Designing a minibinder against S-adenosylmethionine decarboxylase

How does a small protein hold on to a surface made mostly of strands, where oily, aromatic and charged side chains lie next to one another? It has to shelter the nonpolar groups from water while finding partners for the polar ones it covers. That is the problem posed by this site on S-adenosylmethionine decarboxylase from Flavobacteriaceae.

The target sequence, which may be one domain of the protein, is: MPDKIISKTIEAKIYSFNIWIEETEAVNLKTIFEGLLKKSAFNILKFSDYHFPIKGYTCFWLLAESHLAIHTFPDDKKSYVELSSCNKEKLDVFVNTLKNIEF

The starting binder, of 94 residues, is: DVQERIFRFKDEGGSVSLLLLLVAIVADSFARMFLQYFHHFGEISEEDLEEFLDFALDILYSIAGDDPDNPDFEALLEQFKARIREIYRRLRSQ

Modelled complex:
Amino acid sequence: MPDKIISKTIEAKIYSFNIWIEETEAVNLKTIFEGLLKKSAFNILKFSDYHFPIKGYTCFWLLAESHLAIHTFPDDKKSYVELSSCNKEKLDVFVNTLKNIEF
Amino acid sequence: DVQERIFRFKDEGGSVSLLLLLVAIVADSFARMFLQYFHHFGEISEEDLEEFLDFALDILYSIAGDDPDNPDFEALLEQFKARIREIYRRLRSQ
């Protein structure tokens, strides 16, 4: 068989950032992180959240081809934050701004 | 730390969209969160499992939006559901 048939391999780069923070209050998390997304010029497409009984709070922002998610662990007084983005520049602004916030 | 992840896929005459890639990343994020959830809280009831799955699946379906019949999307969602149920089964049995 000739090698003329080309199976194109497409590479997609995703940048991700995760951190543990000491804020667990849902209102504070939503306010702070929605502000960070807007300051970083992310386009918020959808926001979803859920209070799992006695377990914690999860919130999620769907962004144009990226996401931000937070899950709280109130008994441990910490929350897990994850941001993904195909746009490294916006992610870098988000990360640099977040590092200046004291929780 | 910012981490770079490279996803490689073949273009076999059907486009693999960046939305499908986002589905895969978000599904993996939810699976990791479920594992953390179980580790921090111990026992999770079957009702808690189904509430978590309903929330995660609603989000994953919303990402797929206009292409819900894509076989690769259906495969990712089935893999995600299977992964979560396997984590639950293993941790509950220990």

All structures and binding effects here are predicted from modelled interfaces, and none is measured.

At the start, the binder's first strand pairs with the target's backbone from K8 to S16, and its first two helices lie across the target's strands. Each mutant is made from the running best and compared with it. Mutations are always in the binder.

Problem. Would I to T at position 6, together with I to A at position 25, hurt the binder's predicted grip?

Solution. No, it would improve it. On the binder's strand, T6 touches target E11 as isoleucine did, and in the first helix A25 still meets target I14. Binder R5 also gains a hydrogen bond to target S16. Threonine may suit a charged neighbour, and alanine may let the helix settle, but their effects cannot be separated. Both are carried forward in the new running best.

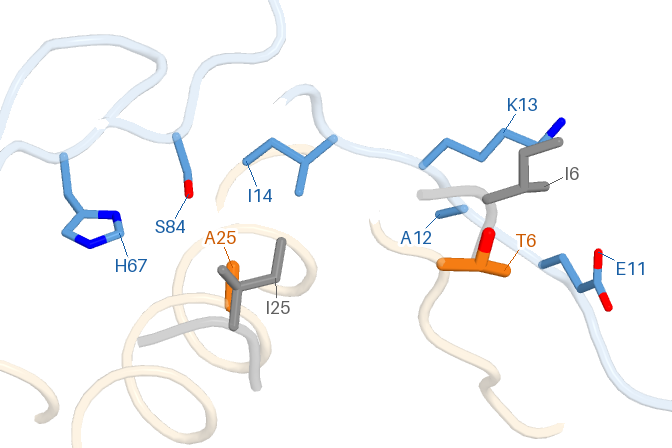
I to T at position 6 and I to A at position 25 near target E11, K13 and I14, with old side chains gray, new ones orange and target residues blue. Dashes in these pictures mark polar contacts in a single prediction; the discussion ignores those that don't recur across predictions.

Problem. If we put Y to V at position 37, would you predict a stronger or weaker binder?

Solution. Neither; it is comparable. The tyrosine, in the first helix, lies against target K55 and F73 and hydrogen-bonds to T58. Valine keeps only F73 of these but picks up H71, which may offset the loss. The running best keeps tyrosine.

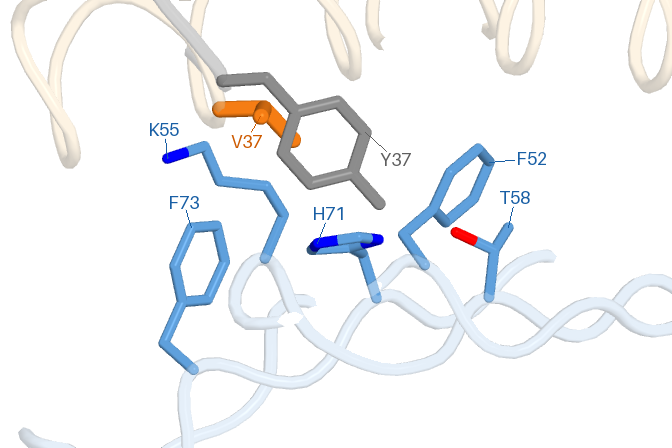
Y to V at position 37, with target K55, T58, H71 and F73.

Problem. Is R to K at position 5 expected to increase affinity?

Solution. No change is expected. Both residues pair with the backbone of target I14. Lysine gives up arginine's hydrogen bond to target S16 and forms a salt bridge with target E82, apparently an even trade. Arginine stays.

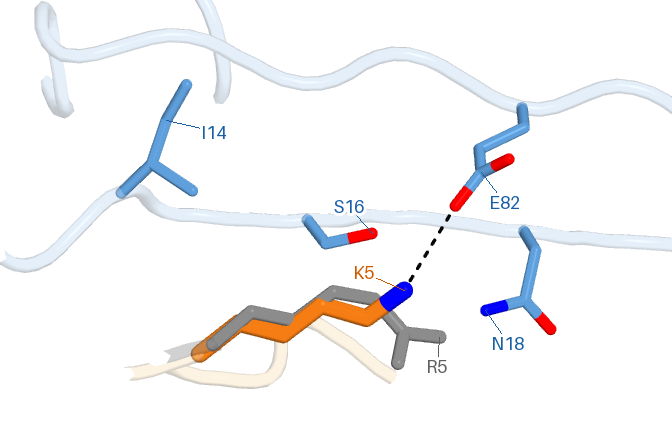
R to K at position 5, with target I14, S16 and E82.

Problem. Would F to Y at position 41 loosen the modelled grip?

Solution. No, it should hold steady. This first-helix phenylalanine rests on target K55 and F73. Tyrosine adds a hydrogen bond to the K55 backbone but leaves F73, so the polar gain may only repay the aromatic loss. Phenylalanine stays.

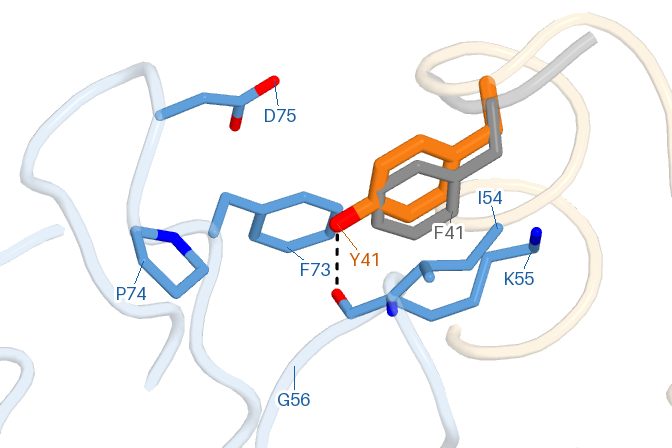
F to Y at position 41, with target K55 and F73.

Problem. With S to T at position 29, is the predicted binder stronger or weaker?

Solution. Stronger. The serine, in the first helix, hydrogen-bonds to target E82. Threonine keeps that bond, adds one to target H67 and fits against both residues. Its methyl group probably fills space while the hydroxyl serves the polar neighbours. This mutant becomes the running best.

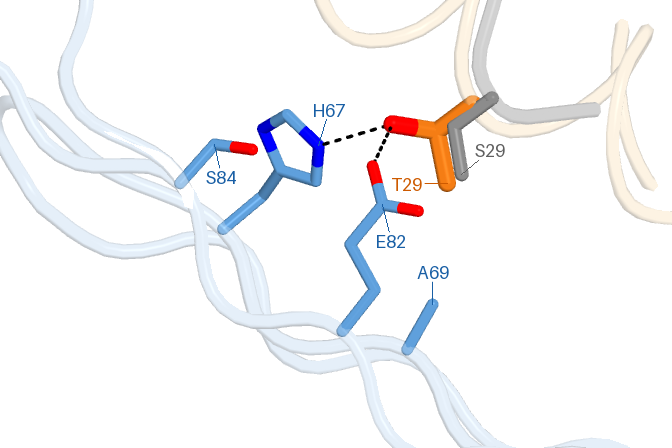
S to T at position 29, with target H67 and E82.

Problem. Should we expect higher affinity from F to L at position 9?

Solution. No, we expect no change. In the running best, this strand residue holds target I10 through its backbone, and leucine does the same. The ring seems dispensable, but the mutation is not adopted.

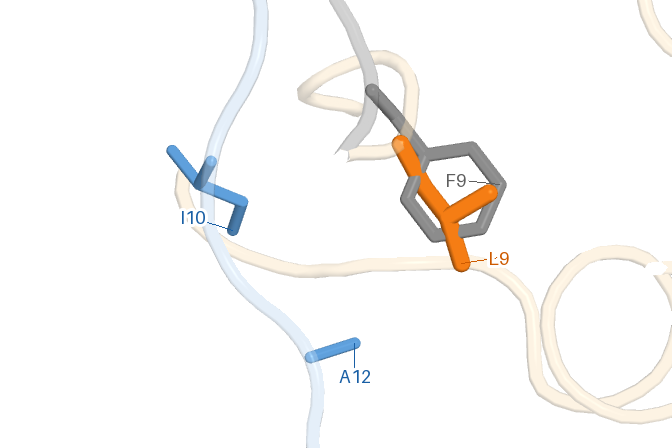
F to L at position 9, with target I10 and A12.

Problem. Would F to Y at position 9 harm predicted binding?

Solution. Yes, it would weaken it. The backbone bond to target I10 survives, but along the strand binder Q3 and R5 no longer lie against target S16, and T6 leaves target K13. Since leucine is tolerated, perhaps the added hydroxyl is awkward in a nonpolar spot, although the local contacts do not show why. Phenylalanine stays.

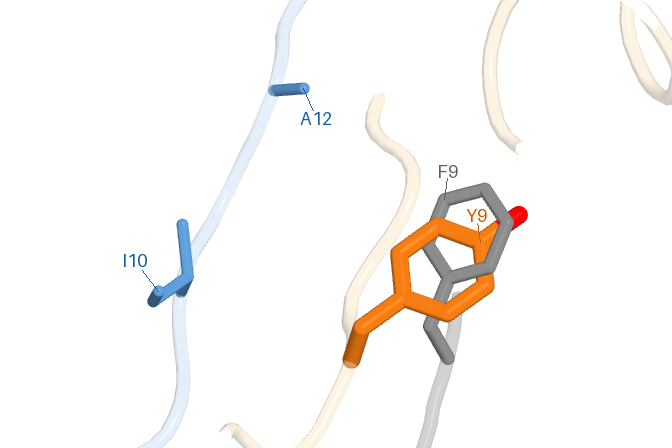
F to Y at position 9, with target I10 and A12.

Problem. Does D to Y at position 11 give a stronger or weaker binder in the model?

Solution. Neither. The aspartate, in the loop after the strand, bonds to the backbone of target K8 and nestles against K8, T9 and I10. Tyrosine keeps the backbone bond but rests on I10 alone. Binder F7 and R8 gain contacts while V2 loses some, which may even things out. Aspartate stays.

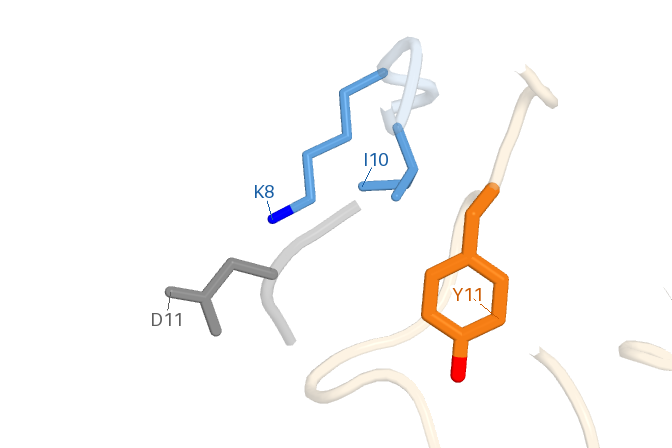
D to Y at position 11, with target K8 and I10 and the old binder laid onto the new pose.

Problem. Are L to A at position 21 and F to T at position 55 together expected to raise affinity?

Solution. No; a large decrease is expected. In the first helix, L21 leans on target A12, which alanine hardly reaches. In the second, F55 spreads over target S48, D49, Y50 and T58, while threonine meets only Y50. Lost nonpolar cover is the likely cause, though we cannot divide it between the mutations. Both are dropped.

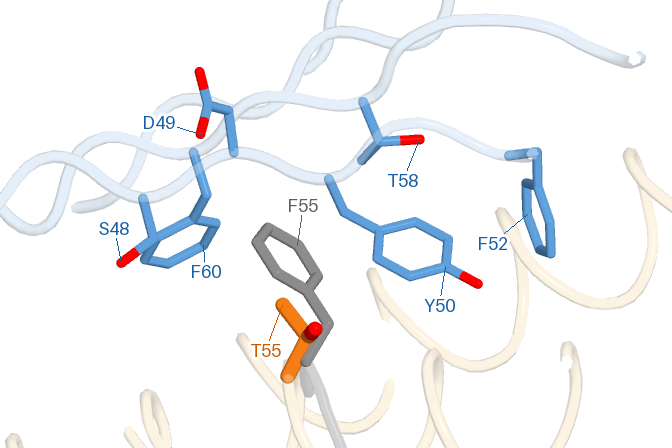
F to T at position 55, with target S48, D49, Y50 and T58.

Problem. Would V to A at position 26 hurt the computed grip?

Solution. No, it would improve it. Alanine keeps valine's contacts with target F60 and H67, and the first helix now hydrogen-bonds to H67 through its backbone at positions 22 and 26, although binder T29 lets go of that histidine. Binder D1 also gains a salt bridge with target K99. The smaller side chain plausibly lets H67 reach the helix backbone. This mutant is the new running best.

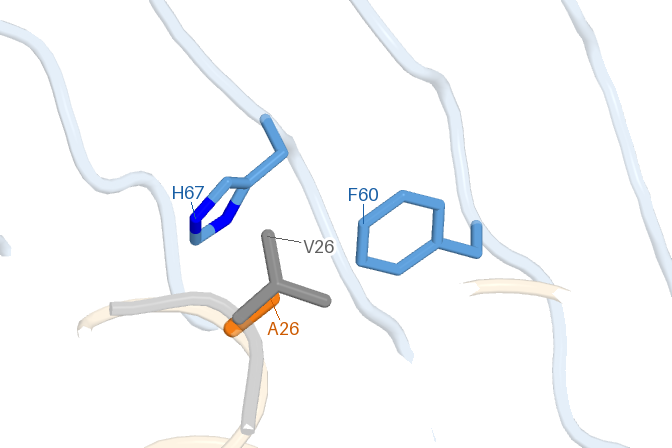
V to A at position 26, with target F60 and H67.

Problem. On this running best, would you predict D to Y at position 11 to be stronger or weaker?

Solution. Weaker. Tyrosine again keeps the backbone bond and the contact with target I10 while slipping off K8 and T9. This time the binder also loses its D1 salt bridge and the fit of L22 against target H67, both recent gains. That may be why a once neutral mutation now has a cost. It is dropped.

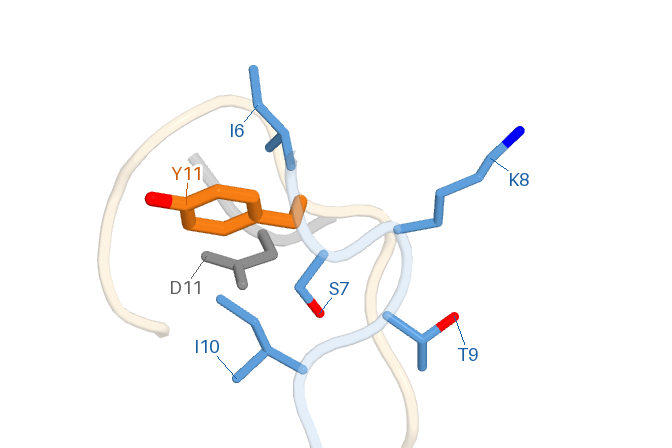
D to Y at position 11, with target K8, T9 and I10.

Problem. Is M to I at position 33 expected to increase affinity?

Solution. No change is expected. From the first helix, methionine reaches target A69, H71 and Y80. The shorter isoleucine misses A69 but still covers both rings, which seems enough. Methionine stays.

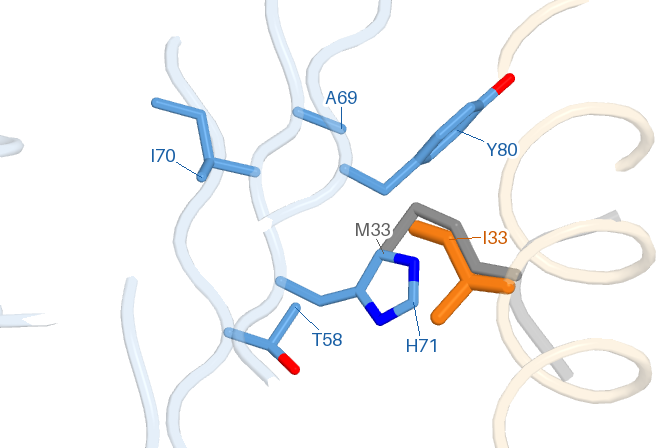
M to I at position 33, with target A69, H71 and Y80.

Problem. Would F to Y at position 7, with Q to V at position 36, damage predicted binding?

Solution. Yes, it would weaken it. On the strand, Y7 keeps phenylalanine's backbone bond to target A12 and its contact with I14. In the first helix, V36 keeps glutamine's contacts with target W20 and Y80 and adds F73. Neither site explains the decline, though the strand loses side-chain contacts with target S16 and K13. Both mutations are dropped.

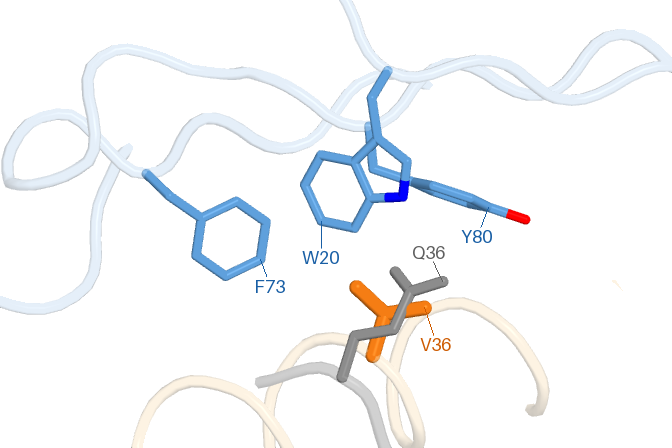
Q to V at position 36, with target W20, F73 and Y80.

Problem. If F to L at position 9 is made now, is the prediction stronger or weaker?

Solution. Neither, as before. Leucine preserves the backbone bond to target I10. The binder's D1 salt bridge and the fit of L22 against target H67 disappear without a clear penalty, so those losses alone cannot explain the result at position 11. Phenylalanine stays.

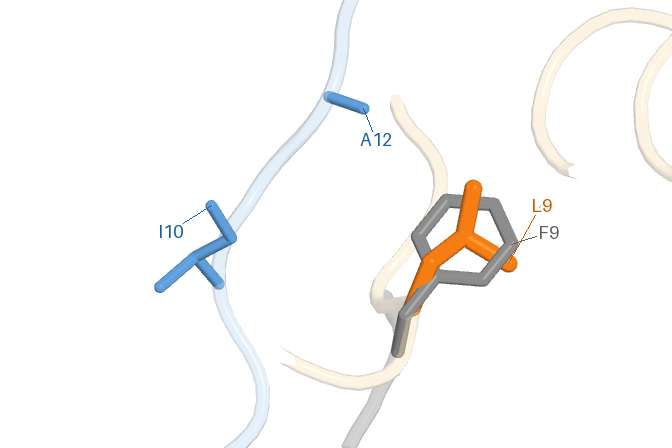
F to L at position 9, with target I10 and A12.

Problem. Is D to Y at position 11, with D to R at position 48, expected to raise affinity?

Solution. No; a decrease is expected. In the second helix, D48 only grazes target K55, whereas arginine reaches P53 and I54. Binder Y11 again lies on target I10 and leaves K8 and T9. Tyrosine alone already lowers the prediction, so we learn only that arginine does not rescue it. Neither is kept.

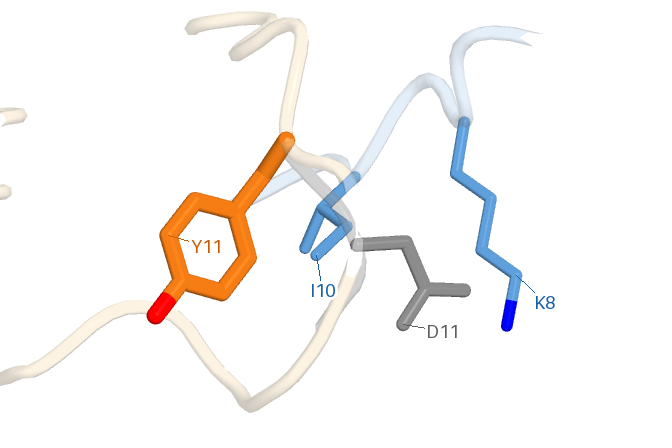
D to Y at position 11, with target K8 and I10 and the old binder laid onto the new pose.

Problem. Would Q to S at position 3, with D to Y at position 11, hurt the modelled grip?

Solution. Yes, it would weaken it. Serine keeps the strand's backbone bond to target S16 but lacks glutamine's side-chain contact there, and Y11 makes the same reduced contact as before. Tyrosine could account for the decline, leaving serine's effect unknown. The running best stands.

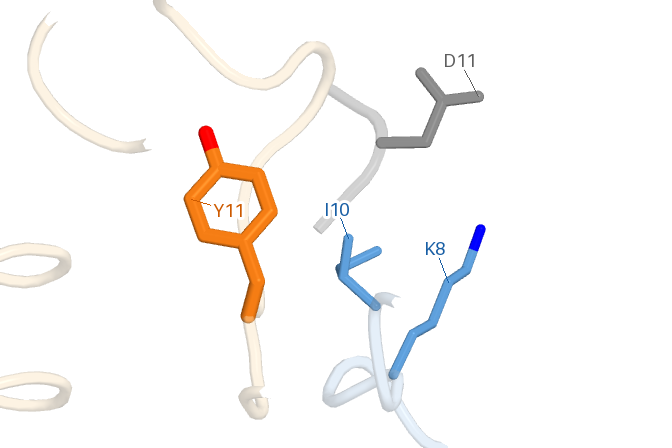
D to Y at position 11, with target K8 and I10 and the old binder laid onto the new pose.

Problem. With E to Y at position 51, would you predict stronger or weaker binding?

Solution. Neither. This second-helix glutamate touches target Y50 and F52 and hydrogen-bonds to Y50. Tyrosine loses the bond but extends to target P53, so added surface seems to balance a lost polar partner. Glutamate stays.

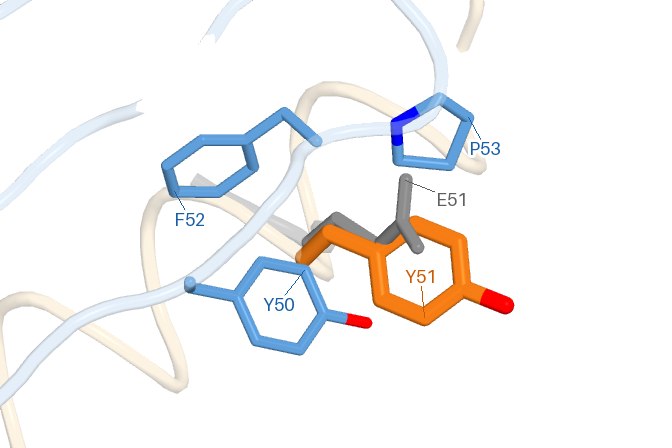
E to Y at position 51, with target Y50, F52 and P53.

Problem. Are D to N at position 1 and D to Y at position 11 expected to increase affinity?

Solution. No; a decrease is expected. At the binder's tip, neutral asparagine loses the salt bridge to target K99 and merely brushes S16, F17 and N18. Binder Y11 holds target K8 and I10 this time but still misses T9. We cannot single out the lost charge, given what tyrosine does alone. Both are dropped.

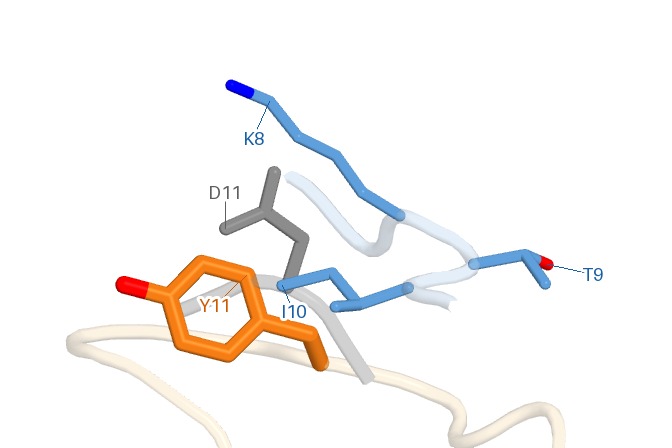
D to Y at position 11, with target K8, T9 and I10.

Problem. Would L to V at position 77 weaken predicted binding?

Solution. No, it should hold steady. This position is in the third helix, where neither residue makes a lasting contact with the target, so little effect is unsurprising. Leucine stays.

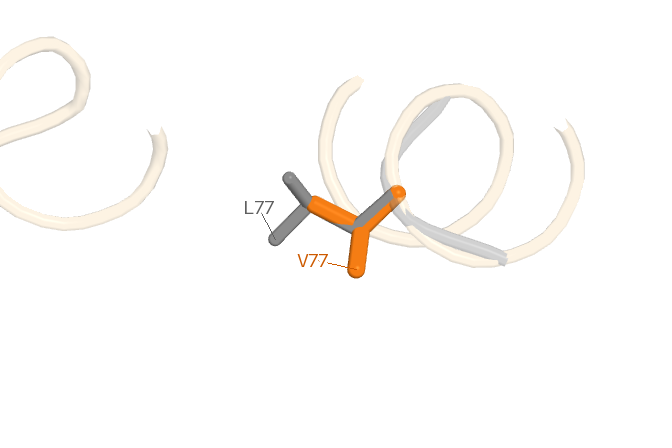
L to V at position 77, with no target residue close enough to be drawn.

The best design overall carries I to T at position 6, I to A at position 25, V to A at position 26 and S to T at position 29. It is predicted to bind far better than the start, with a confidently modelled interface.

Its sequence is: DVQERTFRFKDEGGSVSLLLLLVAAAADTFARMFLQYFHHFGEISEEDLEEFLDFALDILYSIAGDDPDNPDFEALLEQFKARIREIYRRLRSQ

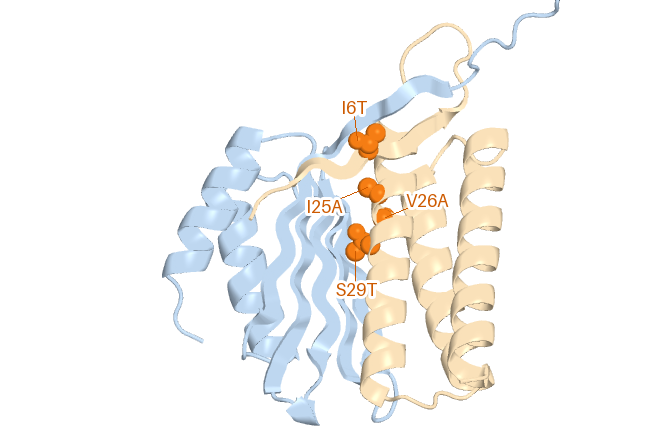
The whole final complex, with the target pale blue, the binder pale orange and the side chains that differ from the start as orange spheres.

What, then, does this target want? The predictions favor a binder strand paired with the target's backbone through positions 3, 5, 7, 9 and 11, with phenylalanine or leucine at 9 and aspartate at 11. In the first helix they favor alanine at 26, beside target H67, and threonine at 29, offering a hydroxyl to target E82. Threonine at 6 and alanine at 25 are favored as a pair.

Around these, the predictions favor keeping large nonpolar side chains at binder positions 21 and 55, over target A12 and Y50, and they tolerate the substitutions tried at 5, 33, 37, 41, 51 and 77. They argue against shrinking 21 and 55 together, against tyrosine at 9, against tyrosine at 11 once alanine is at 26, and against combining tyrosine at 7 with valine at 36.